Scientist: The target is a ribonucleoside-diphosphate reductase from a viral metagenome, possibly just one domain: MDALPRERLPHTREGVTRKLCLAGHEAYVTVNAYPDGRVGEMFMTLVGESGTEAQMYANAALQAASIALQYGAPLRSFVEHWRGTHADVCGFTGDTAMPSATGMLDLLAQWLQREWPEQASGASLPPPEREDNDGQSTD

The starting minibinder is: MRARTTLTDDGIVRVQVEGMPEVETRLAADRVSPFGPTKDGRVVLAYYRADDDDVEVAIIDPDGNLVESMDPDAYAREVRDNR

The two are predicted to dock like this:
């Protein structure tokens, strides 16, 4: 199997920035898409974590995910791994659509499922319309 | 918040936050992230330096002038203090 070439995003990008709140902690996440709407990059700033290992690992995780997306990995692969992850920062969000999360990556995964539901179920290929119909995440 | 961002090879950054006018400024950025809250025609923009992933938050007025620059933690404190 030949390696796919990296499809970088163009200079002009459409995106969403979302503030995520979890148990009194805040993060800002930005997701940018290709012109066809596929998610192509993500990055996240954890408030109060400048220079910490937590911010370093968040940067590394989102940068690796972005590179993988640009090589053709489906978004749902990351969503599946991040849903249900546990961290010491966990609890309530103050958002009735996503009222609780087990960690900031779990909350990010919930938000991605809500904002890009088709991609969370394999939008870069025809969705498996019968196999995963009982949920976006199989925790 | 939705936004369109443009980064040119020569360091021009354009940001159009949904519902606001586009602003244009010069930043040596690898990635840009519109931050909130944005108000009074000003755009709050986080940008990542091309070399080291360090993040700065810039407040840009409608004419594209840098009004203020700070690290993300200082920005978060300012937002809490000015609510």
């Amino acid at each position: 199997m030949d390696a796919l070439p990296r499809e970088r995003l163009p200079h002009t990008r459409e995106g969403v920035t979302r503030k995520l709140c979890l148990a009194g902690h805040e993060a800002y996440v930005t997701v940018n898409a290709y012109p066809d709407g596929r998610v192509g990059e993500m990055f996240m700033t954890l408030v109060g974590e400048s220079g910490t290992e937590a911010q370093m690992y968040a940067n590394a995780a989102l940068q690796a995910a972005s590179i993988a997306l640009q090589y053709g990995a489906p978004l749902r692969s990351f969503v599946e791994h991040w849903r249900g992850t546990h961290a010491d920062v966990c609890g309530f969000t103050g958002d009735t659509a996503m009222p609780s999360a087990t960690g900031m990556l779990d909350l990010l995964a919930q938000w991605l499922q809500r904002e890009w539901p088709e991609q969370a179920s394999g939008a870069s290929l025809p969705p498996p319309e019968r196999e995963d119909n009982d949920g976006q995440s199989t925790d | 918040m939705r936004a369109r961002t443009t980064l040119t090879d020569d360091g021009i950054v354009r940001v159009q936050v949904e519902g606001m006018p586009e602003v244009e400024t010069r930043l040596a950025a690898d990635r840009v992230s519109p931050f909130g809250p944005t108000k009074d025609g000003r755009v709050v923009l986080a940008y990542y330096r091309a070399d080291d992933d360090d993040v700065e938050v810039a407040i840009i007025d409608p004419d594209g002038n840098l009004v203020e620059s700070m690290d993300p933690d200082a920005y978060a404190r300012e937002v809490r203090d000015n609510r």

Where do they meet?

Colleague: The binder's first strand pairs with the target's backbone from His11 to Thr17. Other binder strands cover a sheet face bearing target Tyr28, Thr30, Phe43 and Thr45, and a binder helix reaches target Val47 and Gly48. All structures and binding outcomes here are computed, not measured.

Scientist: The starting design is our template, the best so far. Binder Thr5 pairs with target Arg13, backbone to backbone. Is Thr5Val expected to enhance or reduce affinity?

Colleague: Expected to reduce it sharply, and no reliable complex emerges. Valine has nearly threonine's shape without the hydroxyl, but the original contact uses only backbone, so it doesn't explain the loss.

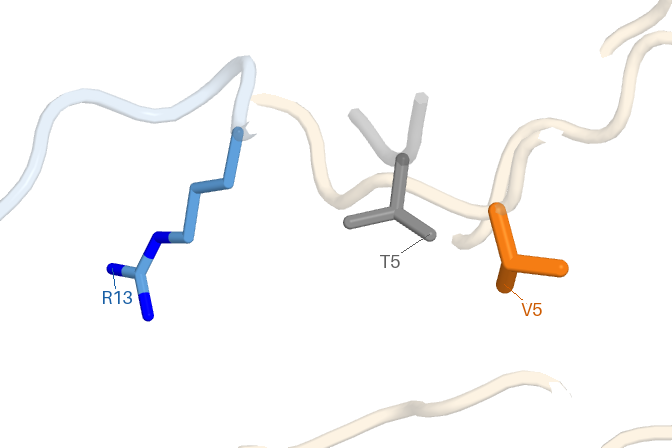
Thr5Val beside target Arg13, overlaid on the template's pose, with the old side chain gray, the new one orange and target residues blue. Throughout, dashed lines are the polar contacts of just the one model drawn; the text follows the consensus of the predictions, so the two can differ.

Scientist: Binder Asp9 hydrogen-bonds to target His11, while Ser33 bonds to target Thr30 and rests against Thr30 and Phe43. Weaker or stronger with Asp9Ser and Ser33Tyr?

Colleague: Weaker, by prediction. Tyr33 keeps the packing, but both side-chain hydrogen bonds disappear. Serine may be too short at 9, or tyrosine too long to bond at 33; this mutant can't separate them.

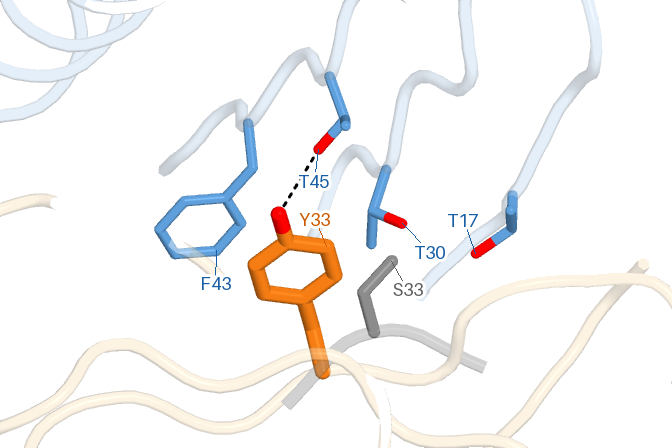
Ser33Tyr with target Thr17, Thr30, Phe43 and Thr45.

Scientist: Binder Ala3 pairs with target Gly15, and Arg4 salt-bridges target Glu14. Phe35 and Tyr48 cover target Tyr28, Phe43 and Thr45. Is binding enhanced by Ala3Glu, Arg4Leu, Phe35Tyr and Tyr48Gly?

Colleague: No, predicted binding is greatly diminished, with no dependable pose. Leucine cannot form a salt bridge, and glycine removes a whole ring from the sheet face. Both are plausible causes, though neither is isolated.

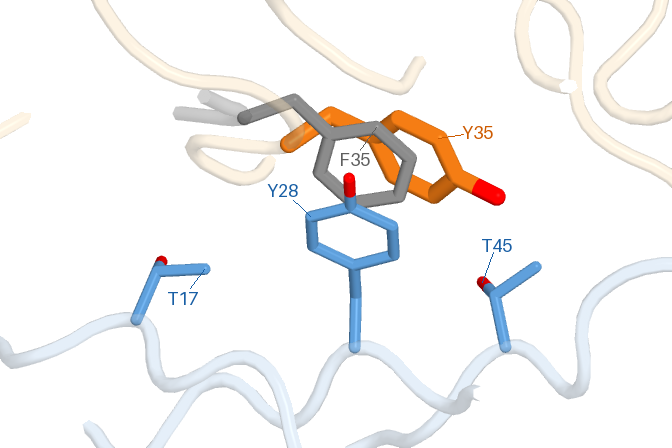
Phe35Tyr, overlaid on the template's pose, with target Thr17, Tyr28 and Thr45.

Scientist: Asp53, in a binder loop, grazes target Asn59 and Gln63. Does Asp53Phe leave affinity intact?

Colleague: No, predicted affinity actually increases, and this becomes the template. The ring only brushes Asn59, so contacts say little. Perhaps an uncharged side chain costs less to shield from water beside the target's helix.

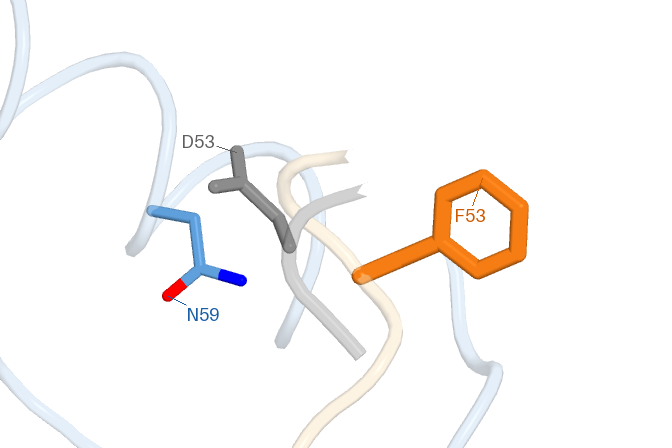
Asp53Phe near target Asn59, with the old binder overlaid on the new pose.

Scientist: Binder Phe35 lies on target Tyr28 and Thr45, and Val32 skims target Phe43. Binder Val43 and Asp54 have no lasting contact. Would Val32Ala, Phe35Trp, Val43Leu and Asp54Gln disrupt binding?

Colleague: No, they enhance modelled binding, and all four join the template. Trp35 keeps the same partners, Ala32 and Gln54 touch the target lightly, and Leu43 stays clear. The broader ring or the loss of another loop charge might help, but the credit is shared.

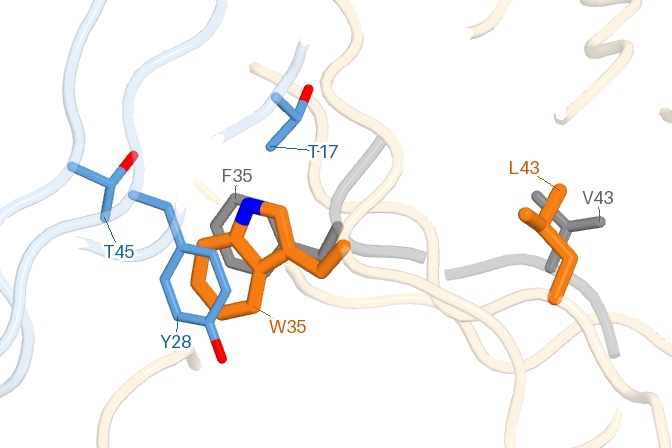
Phe35Trp and Val43Leu with target Thr17, Tyr28 and Thr45.

Scientist: Binder Arg2 lies against target Val16, and Ala3 pairs with Gly15. Binder Pro72 rests on target Thr45, which Val55 just reaches. Are Arg2Lys, Ala3Leu, Val55Phe and Pro72Asn expected to enhance or reduce affinity?

Colleague: Expected to reduce it greatly. Leu3 and Phe55 add packing, and Asn72 bonds to the target's backbone. But Lys2 has little hold on Val16, Trp35 leaves Thr45, and the Asp9 bond goes. The new contacts may come at the expense of the original fit.

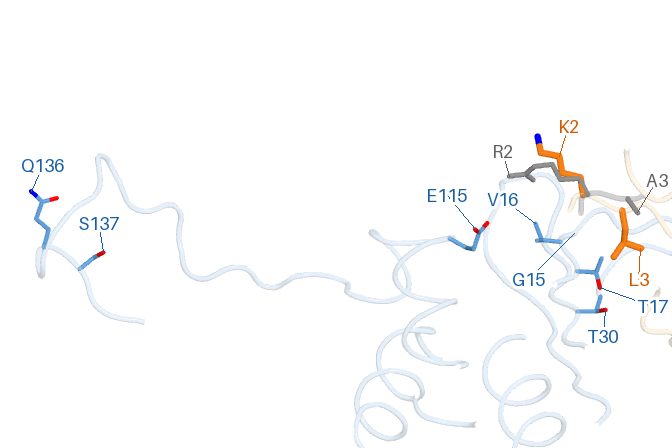
Ala3Leu and Arg2Lys with target residues including Gly15, Val16 and Thr17.

Scientist: Asp73, on the binder's helix, sits against target Gly48 and bonds to its backbone. Weaker or stronger with Asp73Glu?

Colleague: Neither, in the prediction, so aspartate stays. The longer glutamate keeps the packing but loses the bond, while binder Tyr48 gains one to the backbone of target Met44. Those changes may offset each other.

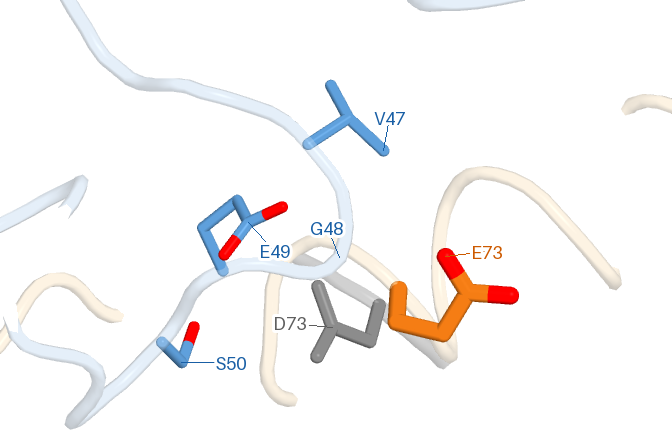
Asp73Glu with target Val47, Gly48, Glu49 and Ser50.

Scientist: Binder Ser33 bonds to target Thr30, Pro34's backbone bonds to Thr17, and Trp35 covers Tyr28 and Thr45. Binder Val67 has no regular partner. Is binding enhanced by Ser33Val, Pro34Gly, Trp35His and Val67Thr?

Colleague: No, it is predicted to fall steeply, without a credible complex. Removing a hydroxyl, loosening the backbone and shrinking a ring at consecutive positions could together undo this part of the interface.

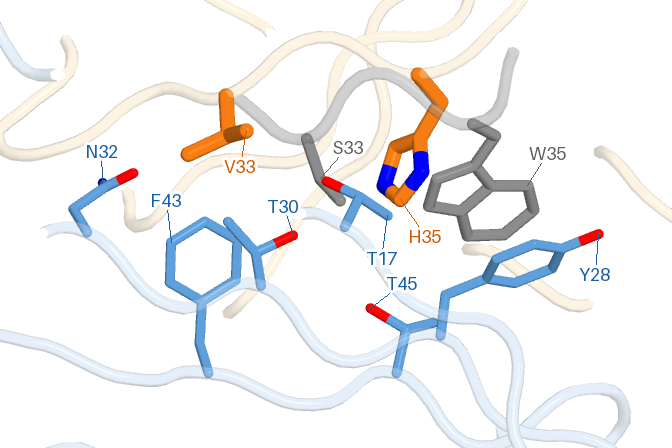
Ser33Val and Trp35His with target Thr17, Tyr28, Thr30, Asn32, Phe43 and Thr45.

Scientist: Ala76, in the binder's helix, only grazes target Val47. Does Ala76Leu leave affinity intact?

Colleague: No, predicted affinity drops a long way. Leucine does settle against Val47, and binder Tyr48 reaches target Asn59, so the contacts don't account for it. The added bulk might disturb how the helix sits.

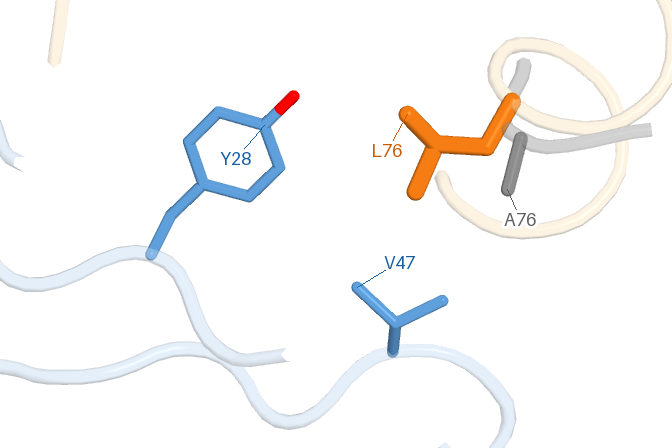
Ala76Leu with target Tyr28 and Val47.

Scientist: Binder Met1 pairs with the backbone of target Thr17, and Asp9 bonds to target His11. Would Met1Arg and Asp9Asn disrupt binding?

Colleague: Yes, modelled binding weakens. Arg1 preserves the pairing, but Asn9 loses His11, as serine did. That suggests a carboxylate suits this histidine, although neither replacement of Asp9 comes alone.

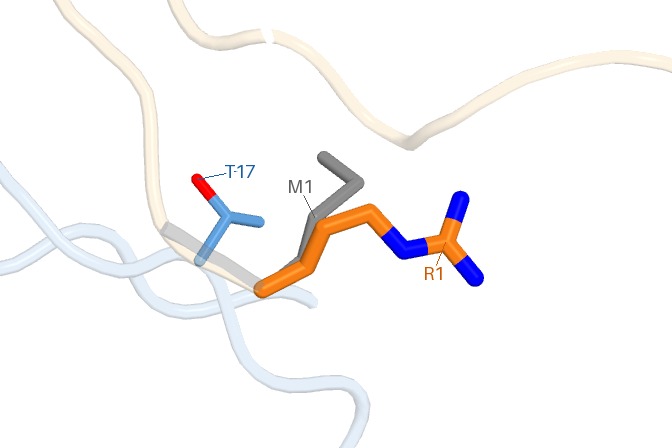
Met1Arg beside target Thr17.

Scientist: Binder Thr5 still pairs with target Arg13. Is Thr5Ile expected to enhance or reduce affinity?

Colleague: Expected to do neither, so the template stands. The pairing survives, though binder Pro34 loses its bond to target Thr17. Isoleucine has no hydroxyl either, so that group seems dispensable here, and valine's result remains unexplained.

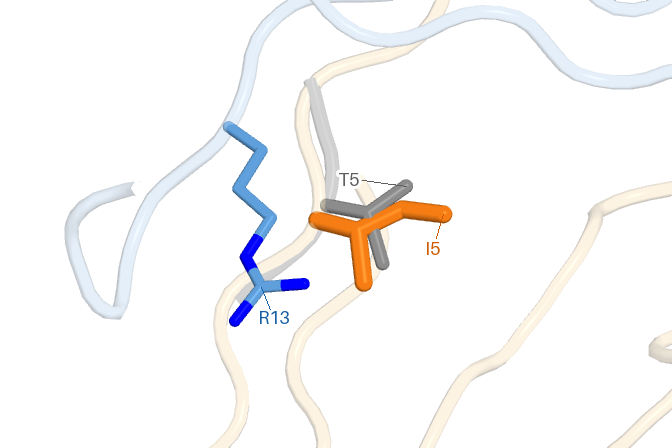
Thr5Ile beside target Arg13.

Scientist: Binder Arg31 leans on target Phe43, Ala32 skims Thr30 and Phe43, and Trp35 covers Tyr28 and Thr45. Binder Leu27 has no persistent contact. Weaker or stronger with Leu27Gln, Arg31Phe, Ala32Leu and Trp35Gln?

Colleague: Much weaker, as computed. Phe31 meets target Glu41 and Phe43, but cannot complement the acid's charge. Gln35 keeps only Tyr28, binder Pro72 also leaves Thr45, and Asp9 and Asp73 lose hydrogen bonds. Reduced cover over Thr45 may contribute.

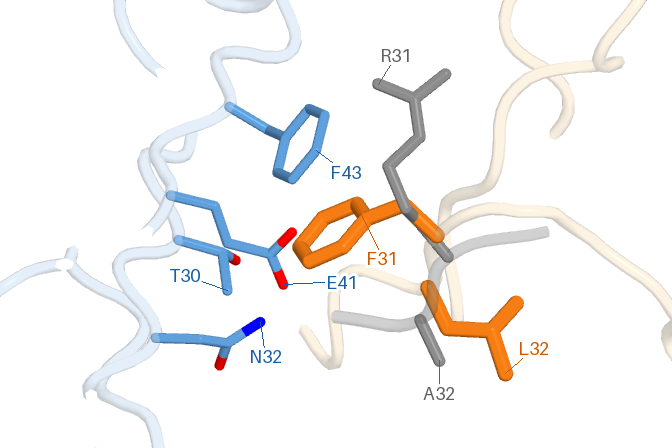
Arg31Phe and Ala32Leu with target Thr30, Asn32, Glu41 and Phe43.

Scientist: Binder Arg2 lies against target Val16. Is binding enhanced by Arg2Thr alone?

Colleague: No, predicted binding is greatly diminished. Threonine scarcely reaches Val16, and farther along, binder Leu7 and Asp9 both lose their bonds to target His11. Arginine's long side chain may steady the whole strand; lysine also made poor contact here.

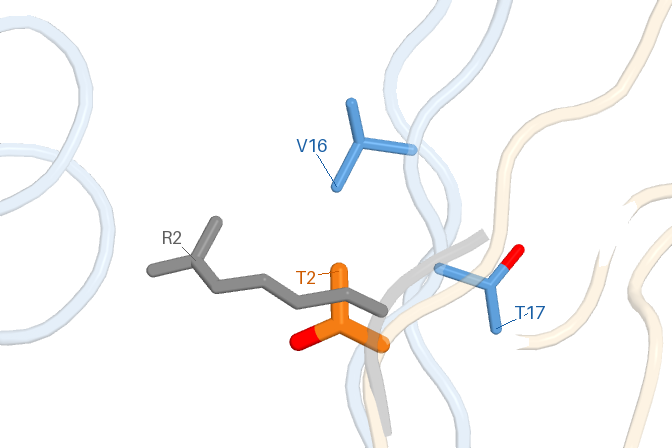
Arg2Thr with target Val16 and Thr17, the old binder overlaid on the new pose.

Scientist: Binder Thr5 pairs with target Arg13, and binder Val55 just reaches target Thr45. Do Thr5Ile and Val55Pro together leave affinity intact?

Colleague: No, predicted affinity actually increases, and both enter the template. Pro55 nestles against Thr45, and binder Phe53 against target Gly51. Binder Arg31 bonds to target Asn59 and Tyr48 to Met44's backbone, while Pro34 again loses its Thr17 bond. Since Thr5Ile alone changes little, proline probably drives the gain, perhaps by stiffening the loop.

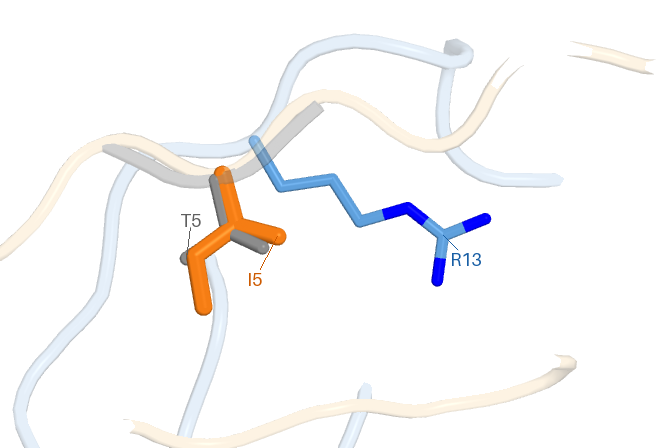
Thr5Ile beside target Arg13.

Scientist: Binder Asp73 now bonds to target Gly48 and Ser50. Binder Trp35 covers Tyr28 and Thr45, while Pro34 and Asp52 brush target Thr17 and Asn59, respectively. Would Pro34His, Trp35Tyr, Asp52Leu and Asp73Gln disrupt binding?

Colleague: Yes, severely in the prediction, and no trustworthy pose remains. Glutamine may not reproduce the short carboxylate's bonds, and tyrosine offers less surface than tryptophan, but any of the four could be responsible.

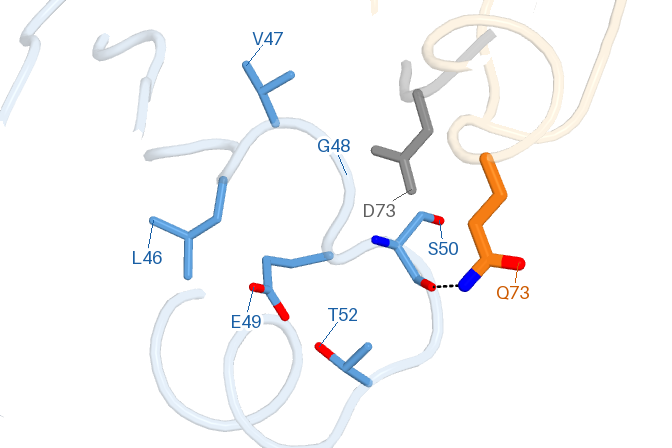
Asp73Gln with target Leu46, Val47, Gly48, Glu49, Ser50 and Thr52.

Scientist: Binder Arg4 rests on target Thr12 and salt-bridges Glu14, while Ile5 pairs with Arg13. Are Arg4Trp and Ile5Gln expected to enhance or reduce affinity?

Colleague: Expected to reduce it. Gln5 keeps the pairing and Trp4 hydrogen-bonds to Glu14, but the charge pair and Thr12 packing are gone. Binder Phe53 and Gln54 lose some packing too. A neutral ring is probably a poorer partner for glutamate.

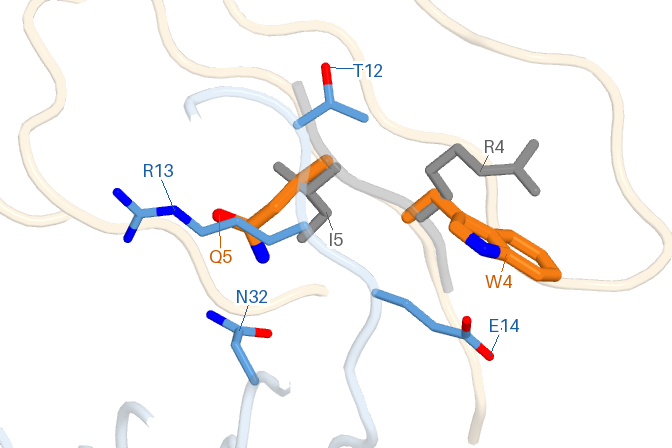
Arg4Trp and Ile5Gln with target Thr12, Arg13, Glu14 and Asn32.

Scientist: Binder Ala3 and Leu7 pair with target Gly15 and His11, and Pro34 skims Thr17. Binder Phe53 now lies against target Gly51, Gln55, Met56 and Asn59. Weaker or stronger with Ala3Tyr, Leu7His, Pro34Gln and Phe53Ile?

Colleague: Neither, by prediction, so the template holds. Ile53 keeps all those partners, suggesting that nonpolar bulk serves without a ring. Tyr3 bonds to target Asn32, Gln34's backbone to Thr17, and His7 stays paired. Binder Met1 loses its pairing and Tyr48 its Met44 bond, so gains and losses may cancel.

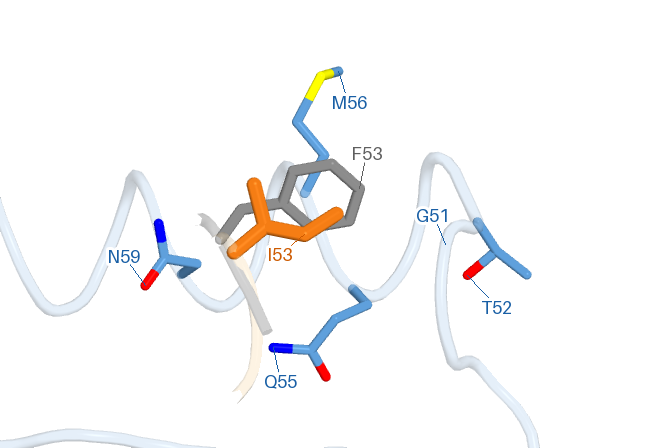
Phe53Ile with target Gly51, Thr52, Gln55, Met56 and Asn59.

Scientist: Binder Ile5 and Leu7 pair with target Arg13 and His11, Asp71 brushes target Ser50, and Pro72 rests on Thr45. Is binding enhanced by Ile5Leu, Leu7Met, Asp71Glu and Pro72Lys?

Colleague: No, computed binding is greatly diminished. The pairing persists, Glu71 bonds to Ser50 and Lys72 to Thr45. Yet binder Tyr48 loses target Phe43 and Met44, and Arg31 loses its Asn59 bond. Replacing the proline at the helix's start may shift the binder on the sheet.

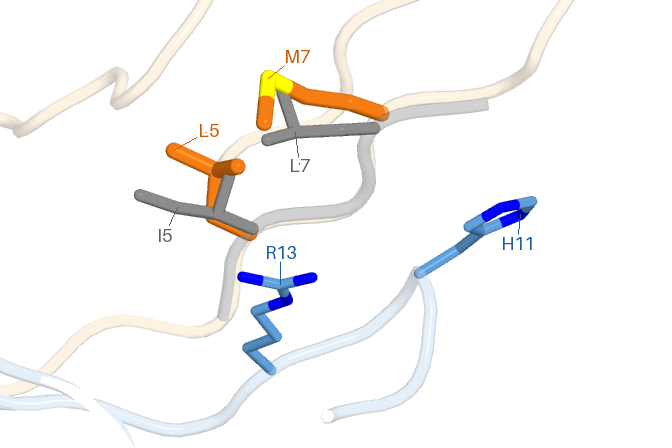
Ile5Leu and Leu7Met with target His11 and Arg13.

Scientist: Which design comes out best overall?

Colleague: The template carrying Thr5Ile, Val32Ala, Phe35Trp, Val43Leu, Asp53Phe, Asp54Gln and Val55Pro. It is predicted to bind far better than the start, with a confidently modelled interface.

Its sequence is: MRARITLTDDGIVRVQVEGMPEVETRLAADRASPWGPTKDGRLVLAYYRADDFQPEVAIIDPDGNLVESMDPDAYAREVRDNR

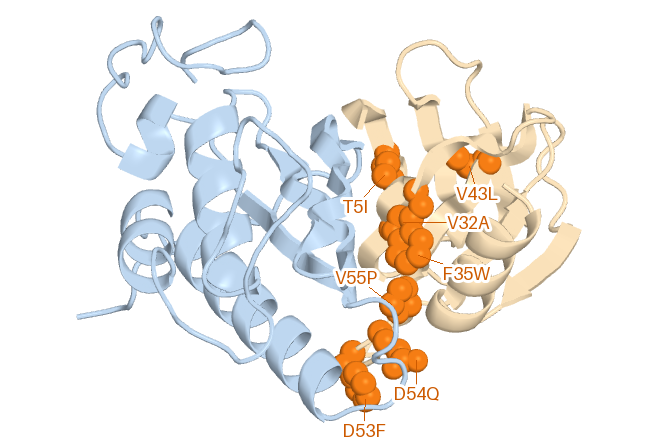
The whole final complex, with the target pale blue, the binder pale orange and side chains differing from the start as orange spheres.

Scientist: What does this target want from a binder?

Colleague: The predictions favor a strand pairing with target His11 through Thr17, with binder Arg2 lying on Val16 and Arg4 countering Glu14. Across the sheet, they favor binder Trp35 and Tyr48 covering target Tyr28, Phe43 and Thr45, a small hydroxyl at 33 for Thr30, and Arg31 reaching Asn59, though that evidence comes from combined replacements.

In the binder's loop, they favor a nonpolar residue at 53 against the target's helix and proline at 55, which joins Pro72 on target Thr45. An acid at binder 73 suits the target's loop around Gly48.

They argue against threonine at binder 2, valine at 5 and leucine at 76, and more tentatively against losing the rings at 35 and 48, Pro72 or Asp9, although the final model lacks Asp9's bond. Added contacts are no guarantee, since several mutants gain them and are still predicted to bind much more weakly.